# An antibody Fv against a bacterial DUF2442 domain-containing protein

The surface this antibody covers on its target, a bacterial DUF2442 domain-containing protein, is made of β-strands and neighboring loops. It mixes hydrophobic, polar and charged side chains with backbone groups available for hydrogen bonding.

Target sequence: MSTVVNSESRMMTVKVTEDLIVAELEDGRIISVPLAWSWRLSEATPQQRNNFELIGNGVGAHWPDVDEDISVHGMLHGMPAVPPKKQAS

Starting Fv, heavy-chain and light-chain variable domains: VH: QVQLVQSGAEVKKPGASVKVSCKASGYTFTDRNINWMRQAPGQGLEWMGWIFAGDADATYADKFQGRVTFTLDTSISTAYMELSRLRSDDTAVYYCARKDSEQGTGQALGIWGQGTLVTVSS VL: DVVMTQSPLSLPVTLGQPASISCRSSQSLETLLGENYLHWYLQKPGQSPQLLIYEASNRASGVPDRFSGSGSGTDFTLKISRVEAEDVGVYYCMQTLYMRKTFGQGTKLEIK

Computed backbone of the complex, before any changes:
Amino acid sequence: MSTVVNSESRMMTVKVTEDLIVAELEDGRIISVPLAWSWRLSEATPQQRNNFELIGNGVGAHWPDVDEDISVHGMLHGMPAVPPKKQAS
Amino acid sequence: QVQLVQSGAEVKKPGASVKVSCKASGYTFTDRNINWMRQAPGQGLEWMGWIFAGDADATYADKFQGRVTFTLDTSISTAYMELSRLRSDDTAVYYCARKDSEQGTGQALGIWGQGTLVTVSS
Amino acid sequence: DVVMTQSPLSLPVTLGQPASISCRSSQSLETLLGENYLHWYLQKPGQSPQLLIYEASNRASGVPDRFSGSGSGTDFTLKISRVEAEDVGVYYCMQTLYMRKTFGQGTKLEIK
């Protein structure tokens, strides 16, 4: 089977470890990015990191406790989340 | 406390449609998926699909594709399941459910509505 | 889709005796990080399903410790160390690893 990597394979699951965000995709790939790419998840407790909802039928995941979304597209194309500055007024 | 409260029992004729509601309380409705299941009398549980309340993106099990529609009214924190072209074998108790994230039960469905009996008979 | 097969489908048990229910899946439910996305529910007569065990072996809050789950990959077991009258009902396994969620057929536990 030949695979051209530019499609939006969907994640079946996602896990946040001490160092990584890891997704297992429907097409058999396992992909990961450094946890530091998501400052919101970096600051979260293990319980908050485990509290996610898959969205878009696995296009991404939403973490309500820290208001973070991570998509398969974002993981594959590698734009780290920029930490928001302190709330500007 | 998190609750899902469903609408009351319905009696329908074949060919009609039914719309079951699932009113959520005790959490931010737009943060969660709502799953729909059904259970025919004396039979097992069957997953019908889910909808993300944050963007209304829905997935339907193949068996129900084309007959079922999930919708939302976020102003009253309510999800709906509409099943059309009803047949007698659609007689079942219909459930809504979500993950029990507050108890930390992973990806399991820990919070269930009370069920809605839909009876389809001539 | 993933087929979940329970055994036995009918389980008459004497009060105070152990019971064991098997659930097998047509595909592995284990992730590379060792999580098993297999859950157990009890549906008591006239009630909604209630979660007993999540992720193969973790008891949900309020579930008595006479209930335990084990297994990985494709083979999972729910055990009740001493059956009580309140345990009567239908037990279901459910997988949530794959997008289309699927349940086992159910195991009806009855006191004889």

Residues are numbered sequentially along each chain, not by an antibody convention. Every structure and every effect on binding here is a computational prediction, not a measurement.

In the starting model, the heavy-chain loops meet target N51 to I55, along with N57, H62 and P64. The light-chain loops cover target M12, T13, K15 and I30, and also reach N57. Each variant is compared with the working design, the best one so far, which at first is the starting Fv.

## 1. Heavy-chain N33V

With N33V in CDR-H1, predicted affinity falls sharply. The asparagine rests against target E53 and hydrogen bonds to both E53 and the backbone of L54. Valine's branched, nonpolar side chain cannot make such bonds, and the variant has no reliable placement on the target. These polar contacts probably help anchor the loop, and the working design keeps N33.

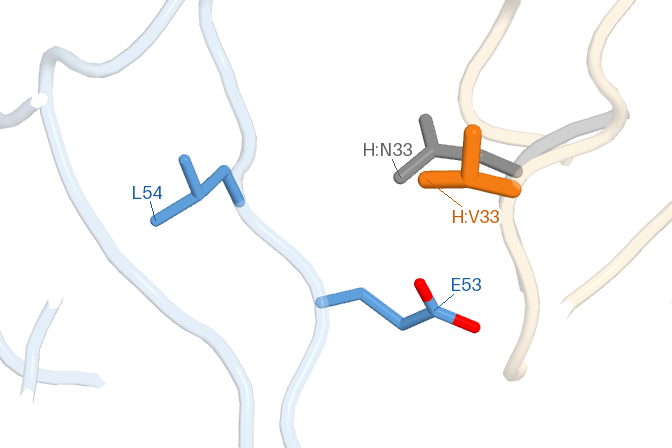
Heavy-chain N33V near target E53 and L54, with the old side chain gray, the new one orange and target residues blue. In every panel, a dashed line is a polar contact in that particular model; the text counts only contacts that most of the models share.

## 2. Heavy-chain F52Y

F52Y in CDR-H2 leaves the modelled interaction about as strong as before. Phenylalanine lies against target I55 and H62, while tyrosine keeps only the I55 contact and finds no partner for its hydroxyl. This suggests that packing against H62 contributes little. The mutation is not kept.

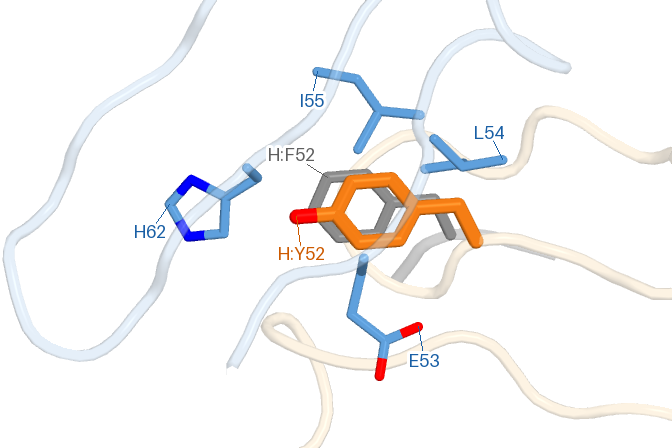
Heavy-chain F52Y with target E53, L54, I55 and H62.

## 3. Heavy-chain D31R

D31R in CDR-H1 is predicted to impair binding. Aspartate hydrogen bonds to target H62 and touches P64. Arginine is much longer and reverses the charge, and the resulting complex is too uncertain for its contacts to be read. A positive side chain may be poorly tolerated here, and D31 stays.

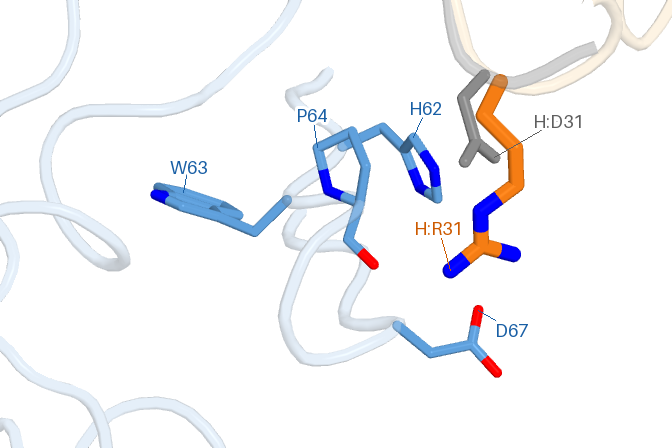
Heavy-chain D31R, laid onto the working design's pose, with target H62, W63, P64 and D67.

## 4. Heavy-chain R32V

At the next CDR-H1 position, R32V has a negative predicted effect. Arginine forms a salt bridge with target E53, hydrogen bonds to N51 and lies against E53 and P64. The valine variant settles into no dependable binding geometry, plausibly because valine has neither the reach nor the charge to replace those interactions. R32 is retained.

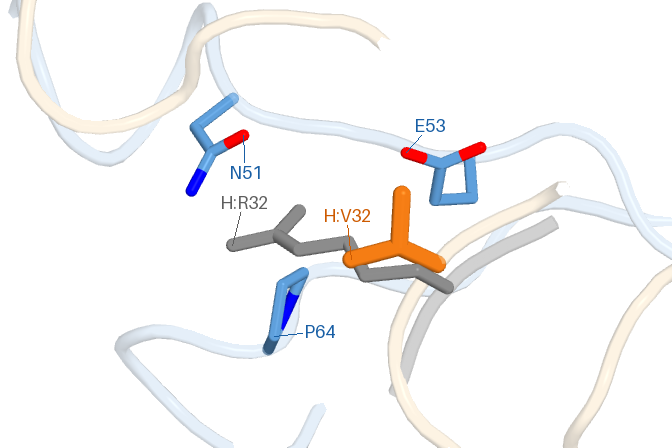
Heavy-chain R32V with target N51, E53 and P64.

## 5. Light-chain G34D

When CDR-L1 carries G34D, the modelled interaction gets weaker. Glycine has no consistent contact with the target, and the variant's placement is uncertain, so contacts do not explain the result. Glycine permits backbone conformations that other residues disfavor, and the loop may need one. The working design is unchanged.

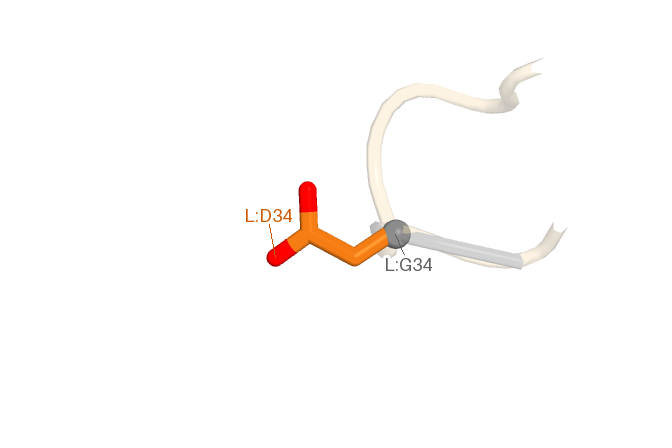
Light-chain G34D, with no target residue close enough to be drawn.

## 6. Light-chain L33F

With L33F in CDR-L1, predicted affinity rises sharply. Leucine touches only target K15, whereas phenylalanine keeps that contact and extends to T17 and V22. A broad, flat ring can cover the aliphatic part of a lysine together with the methyl groups of threonine and valine. That wider nonpolar contact probably explains the gain, and L33F enters the working design.

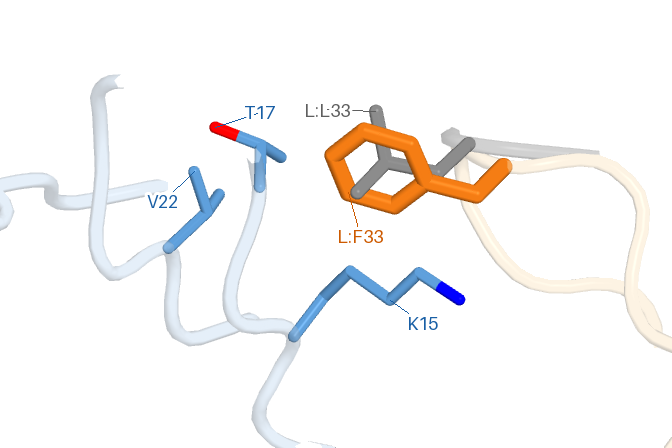
Light-chain L33F with target K15, T17 and V22.

## 7. Heavy-chain D31K

The predicted effect of D31K in CDR-H1 is negative. In the current working design, aspartate simply rests against target P64. Lysine exchanges that contact for a salt bridge with target D67, and heavy-chain Q107 gains a hydrogen bond to the backbone of target F52.

These apparently favorable contacts do not account for the decline. Taken with D31R, the result suggests that a long, positive side chain suits this position poorly. The mutation is dropped.

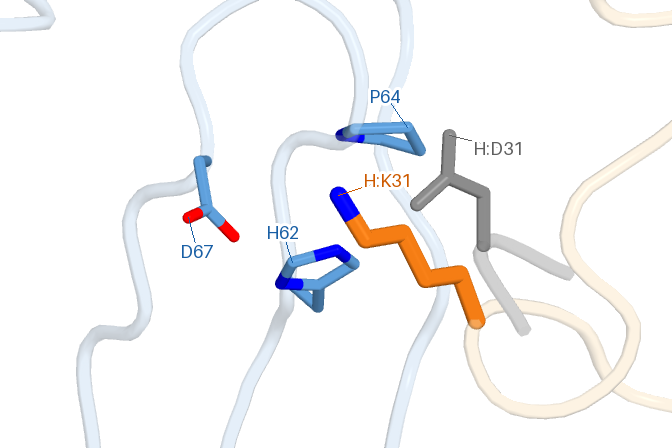
Heavy-chain D31K with target H62, P64 and D67.

## 8. Heavy-chain S101Y

After S101Y in CDR-H3, predicted affinity holds about level. Serine hydrogen bonds to target N51. Tyrosine instead spreads over target N51, F52 and E53 and bonds to the F52 backbone, while heavy-chain K99 loses its own bond to that backbone. The gains and losses seem to cancel, and S101 remains.

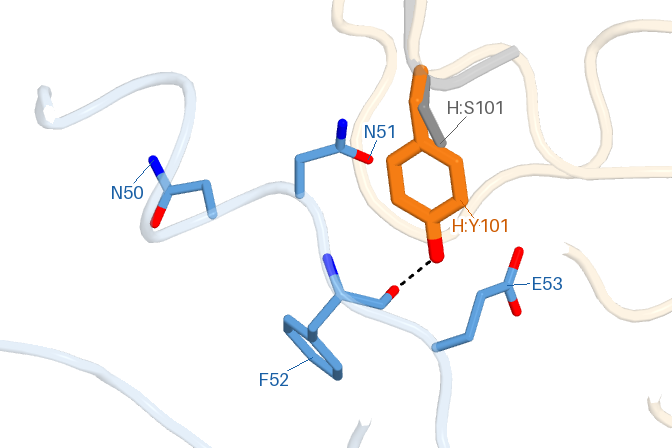
Heavy-chain S101Y with target N50, N51, F52 and E53.

## 9. Heavy-chain D31L

D31L in CDR-H1 has a roughly neutral predicted effect. Leucine touches target P64 just as aspartate does. Elsewhere, heavy-chain W50 gains contact with target N57, and heavy-chain R32 loses its hydrogen bond to target N51.

The negative charge thus appears dispensable, which points to the incoming arginine and lysine as the likely problem in the earlier variants. D31L is not carried forward.

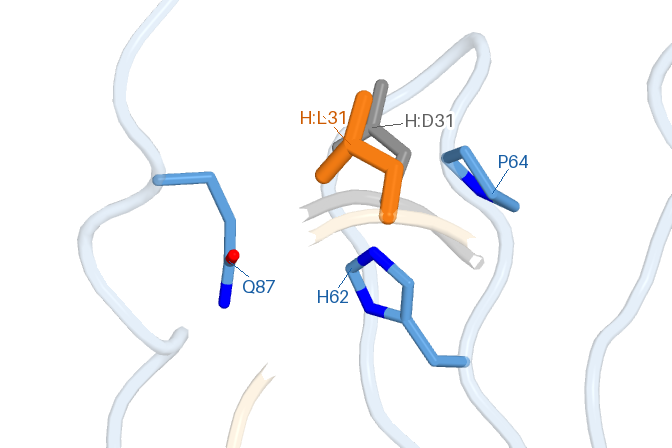
Heavy-chain D31L with target H62, P64 and Q87.

## 10. Heavy-chain Q107Y

Q107Y in CDR-H3 makes the modelled interaction weaker. Glutamine touches target F52, while tyrosine covers F52, E53 and L54 and hydrogen bonds to E53 and the L54 backbone. Heavy-chain T105 also comes against target N50 and F52.

However, heavy-chain S101 loses its hydrogen bond to target N51, and target T13 loses both its bond to light-chain Y37 and its packing with light-chain L97. The bulky ring may improve the local fit at the expense of the wider interface. Q107 stays.

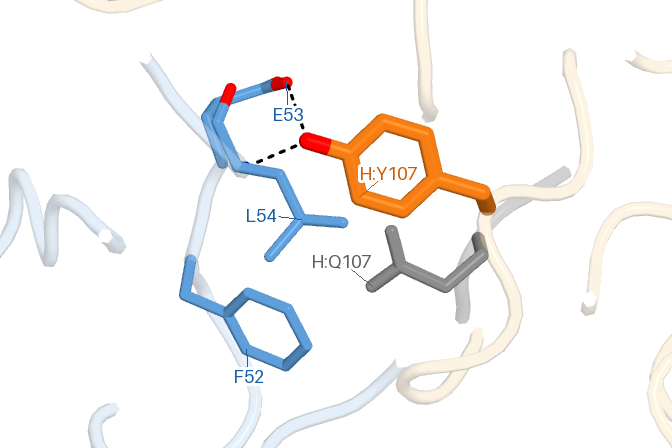
Heavy-chain Q107Y with target F52, E53 and L54.

## 11. Light-chain L97R

L97R in CDR-L3 is predicted to leave binding much the same. Leucine sits against target T13, whereas arginine forms a salt bridge with target E24. Meanwhile, the hydrogen bonds from the light-chain L32 backbone to E24 and from light-chain Y37 to T13 disappear. The new charge pair may only repay what it displaces, and the working design keeps L97.

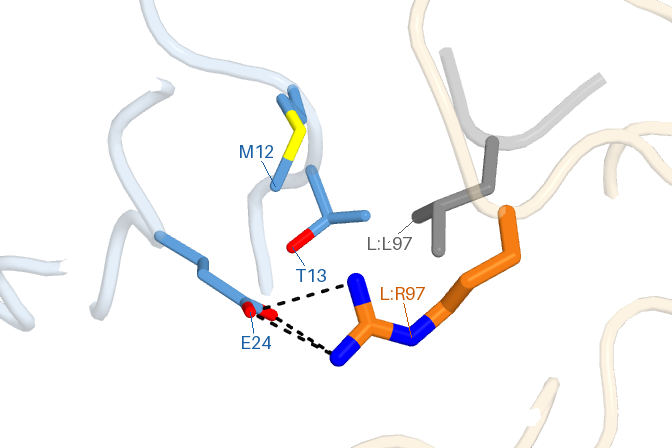
Light-chain L97R with target M12, T13 and E24.

## 12. Light-chain L32I

With L32I in CDR-L1, predicted affinity hardly moves. Both isomers touch target I30 and hydrogen bond to target E24 through their backbone, though isoleucine gives up the packing against E24. Light-chain T31 and L97 gain contacts with target T13 and M12, respectively, while heavy-chain W50 loses contact with target L54. Either aliphatic shape seems adequate, and L32 is retained.

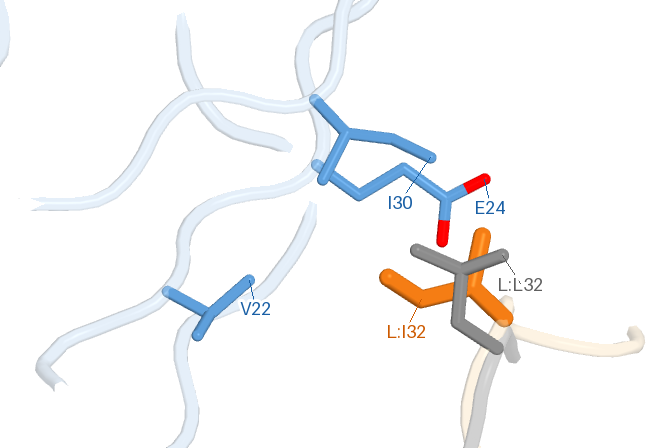
Light-chain L32I with target V22, E24 and I30.

## 13. Heavy-chain N33P

N33P in CDR-H1 is predicted to impair binding severely. Proline cannot reproduce asparagine's hydrogen bonds to target E53 and the L54 backbone, and no trustworthy arrangement of the complex emerges. Its ring may also distort the loop, but valine's similar result makes the missing polar side chain the simpler explanation. N33 stays in place.

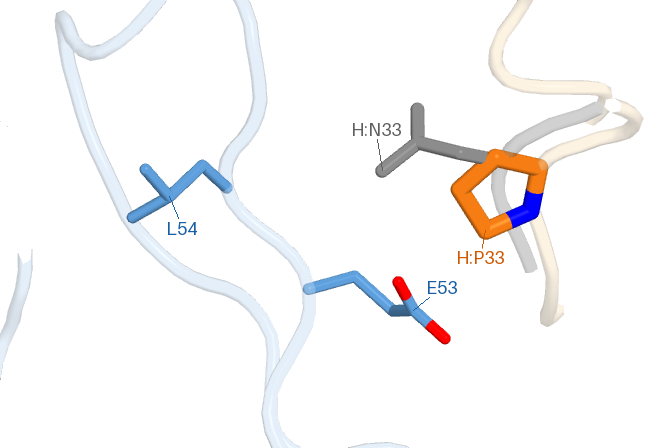
Heavy-chain N33P with target E53 and L54.

## 14. Heavy-chain F52S

For F52S in CDR-H2, the predicted effect is about neutral. Phenylalanine contacts target I55 and H62, while the small serine only grazes I55. Nearby, heavy-chain D55 gains a hydrogen bond to the target G56 backbone, and heavy-chain D57 gains one to target N57. Heavy-chain R32 and S101 lose their bonds to target N51, although S101 now rests against it.

The ring appears replaceable, perhaps because new polar contacts compensate for it. The working design is unchanged.

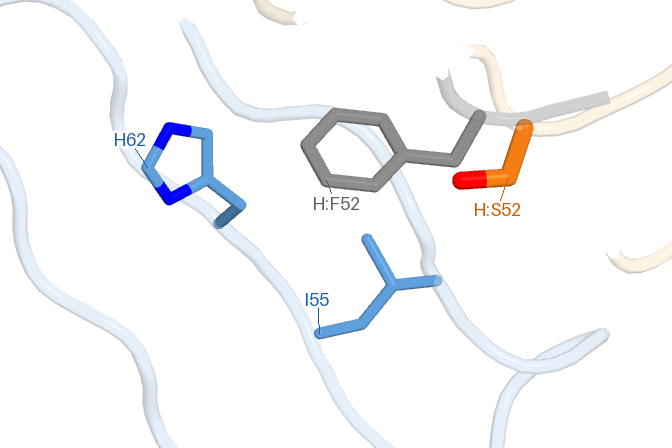
Heavy-chain F52S with target I55 and H62.

## 15. Light-chain K101R

K101R in CDR-L3 is predicted to improve binding. Neither lysine nor arginine makes a persistent contact with the target, so the contacts offer no explanation. Arginine keeps the positive charge and might support the loop or the pairing of the chains, but that is conjecture. K101R joins L33F in the working design.

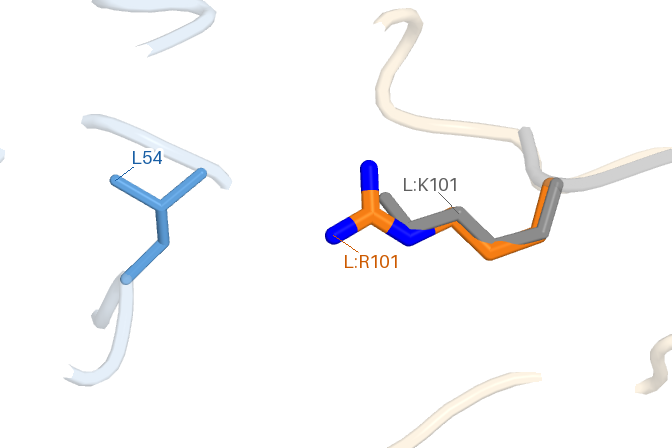
Light-chain K101R with target L54.

## 16. Light-chain M99L

With M99L in CDR-L3, the modelled interaction gets stronger. Methionine touches only target N57, whereas leucine fits against the target loop residues R10, E26, N57 and G58. Heavy-chain N33 loses its packing against target E53 but keeps its hydrogen bonds.

Leucine is branched and less flexible than methionine, and it may fill the space among these loops better, since even charged residues offer nonpolar carbons to lean on. M99L is carried forward.

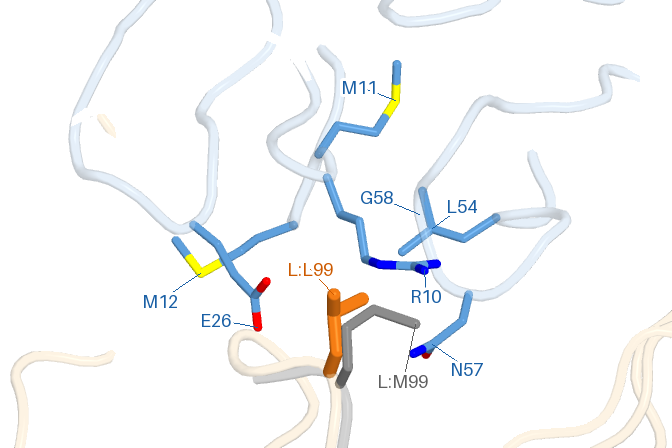
Light-chain M99L with nearby target residues, including R10, E26, N57 and G58.

## The final design and what this target wants

The best design overall combines light-chain L33F, K101R and M99L. Its predicted binding is far better than that of the starting Fv, and its interface is modelled with confidence.

Final Fv: VH: QVQLVQSGAEVKKPGASVKVSCKASGYTFTDRNINWMRQAPGQGLEWMGWIFAGDADATYADKFQGRVTFTLDTSISTAYMELSRLRSDDTAVYYCARKDSEQGTGQALGIWGQGTLVTVSS VL: DVVMTQSPLSLPVTLGQPASISCRSSQSLETLFGENYLHWYLQKPGQSPQLLIYEASNRASGVPDRFSGSGSGTDFTLKISRVEAEDVGVYYCMQTLYLRRTFGQGTKLEIK

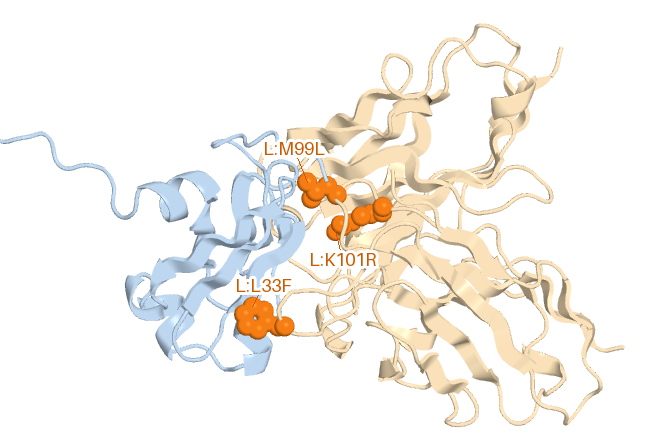
The whole final complex, with the target pale blue, the binder pale orange and the side chains that differ from the start as orange spheres.

On the heavy-chain side, the predictions favor a polar grip on target N51 to L54. Heavy-chain position 33 does best with asparagine, which bonds to target E53 and the L54 backbone, and position 32 with arginine, which pairs with E53. Heavy-chain K99 and Q107 add contacts with target F52.

On the light-chain side, they favor well-fitted hydrophobic groups: an aromatic ring at position 33 over target K15, T17 and V22, and leucine at 99 among the target loops. Arginine is preferred at light-chain 101, for reasons the contacts do not reveal. Heavy-chain 52 and 101 and light-chain 32 and 97 tolerate the substitutions tried, without clear benefit.

The predictions argue against nonpolar replacements at heavy-chain 32 and 33, positive charge at heavy-chain 31, tyrosine at heavy-chain 107 and aspartate in place of light-chain G34. They tend to favor added contact only where the hydrogen bonds across the rest of the interface survive.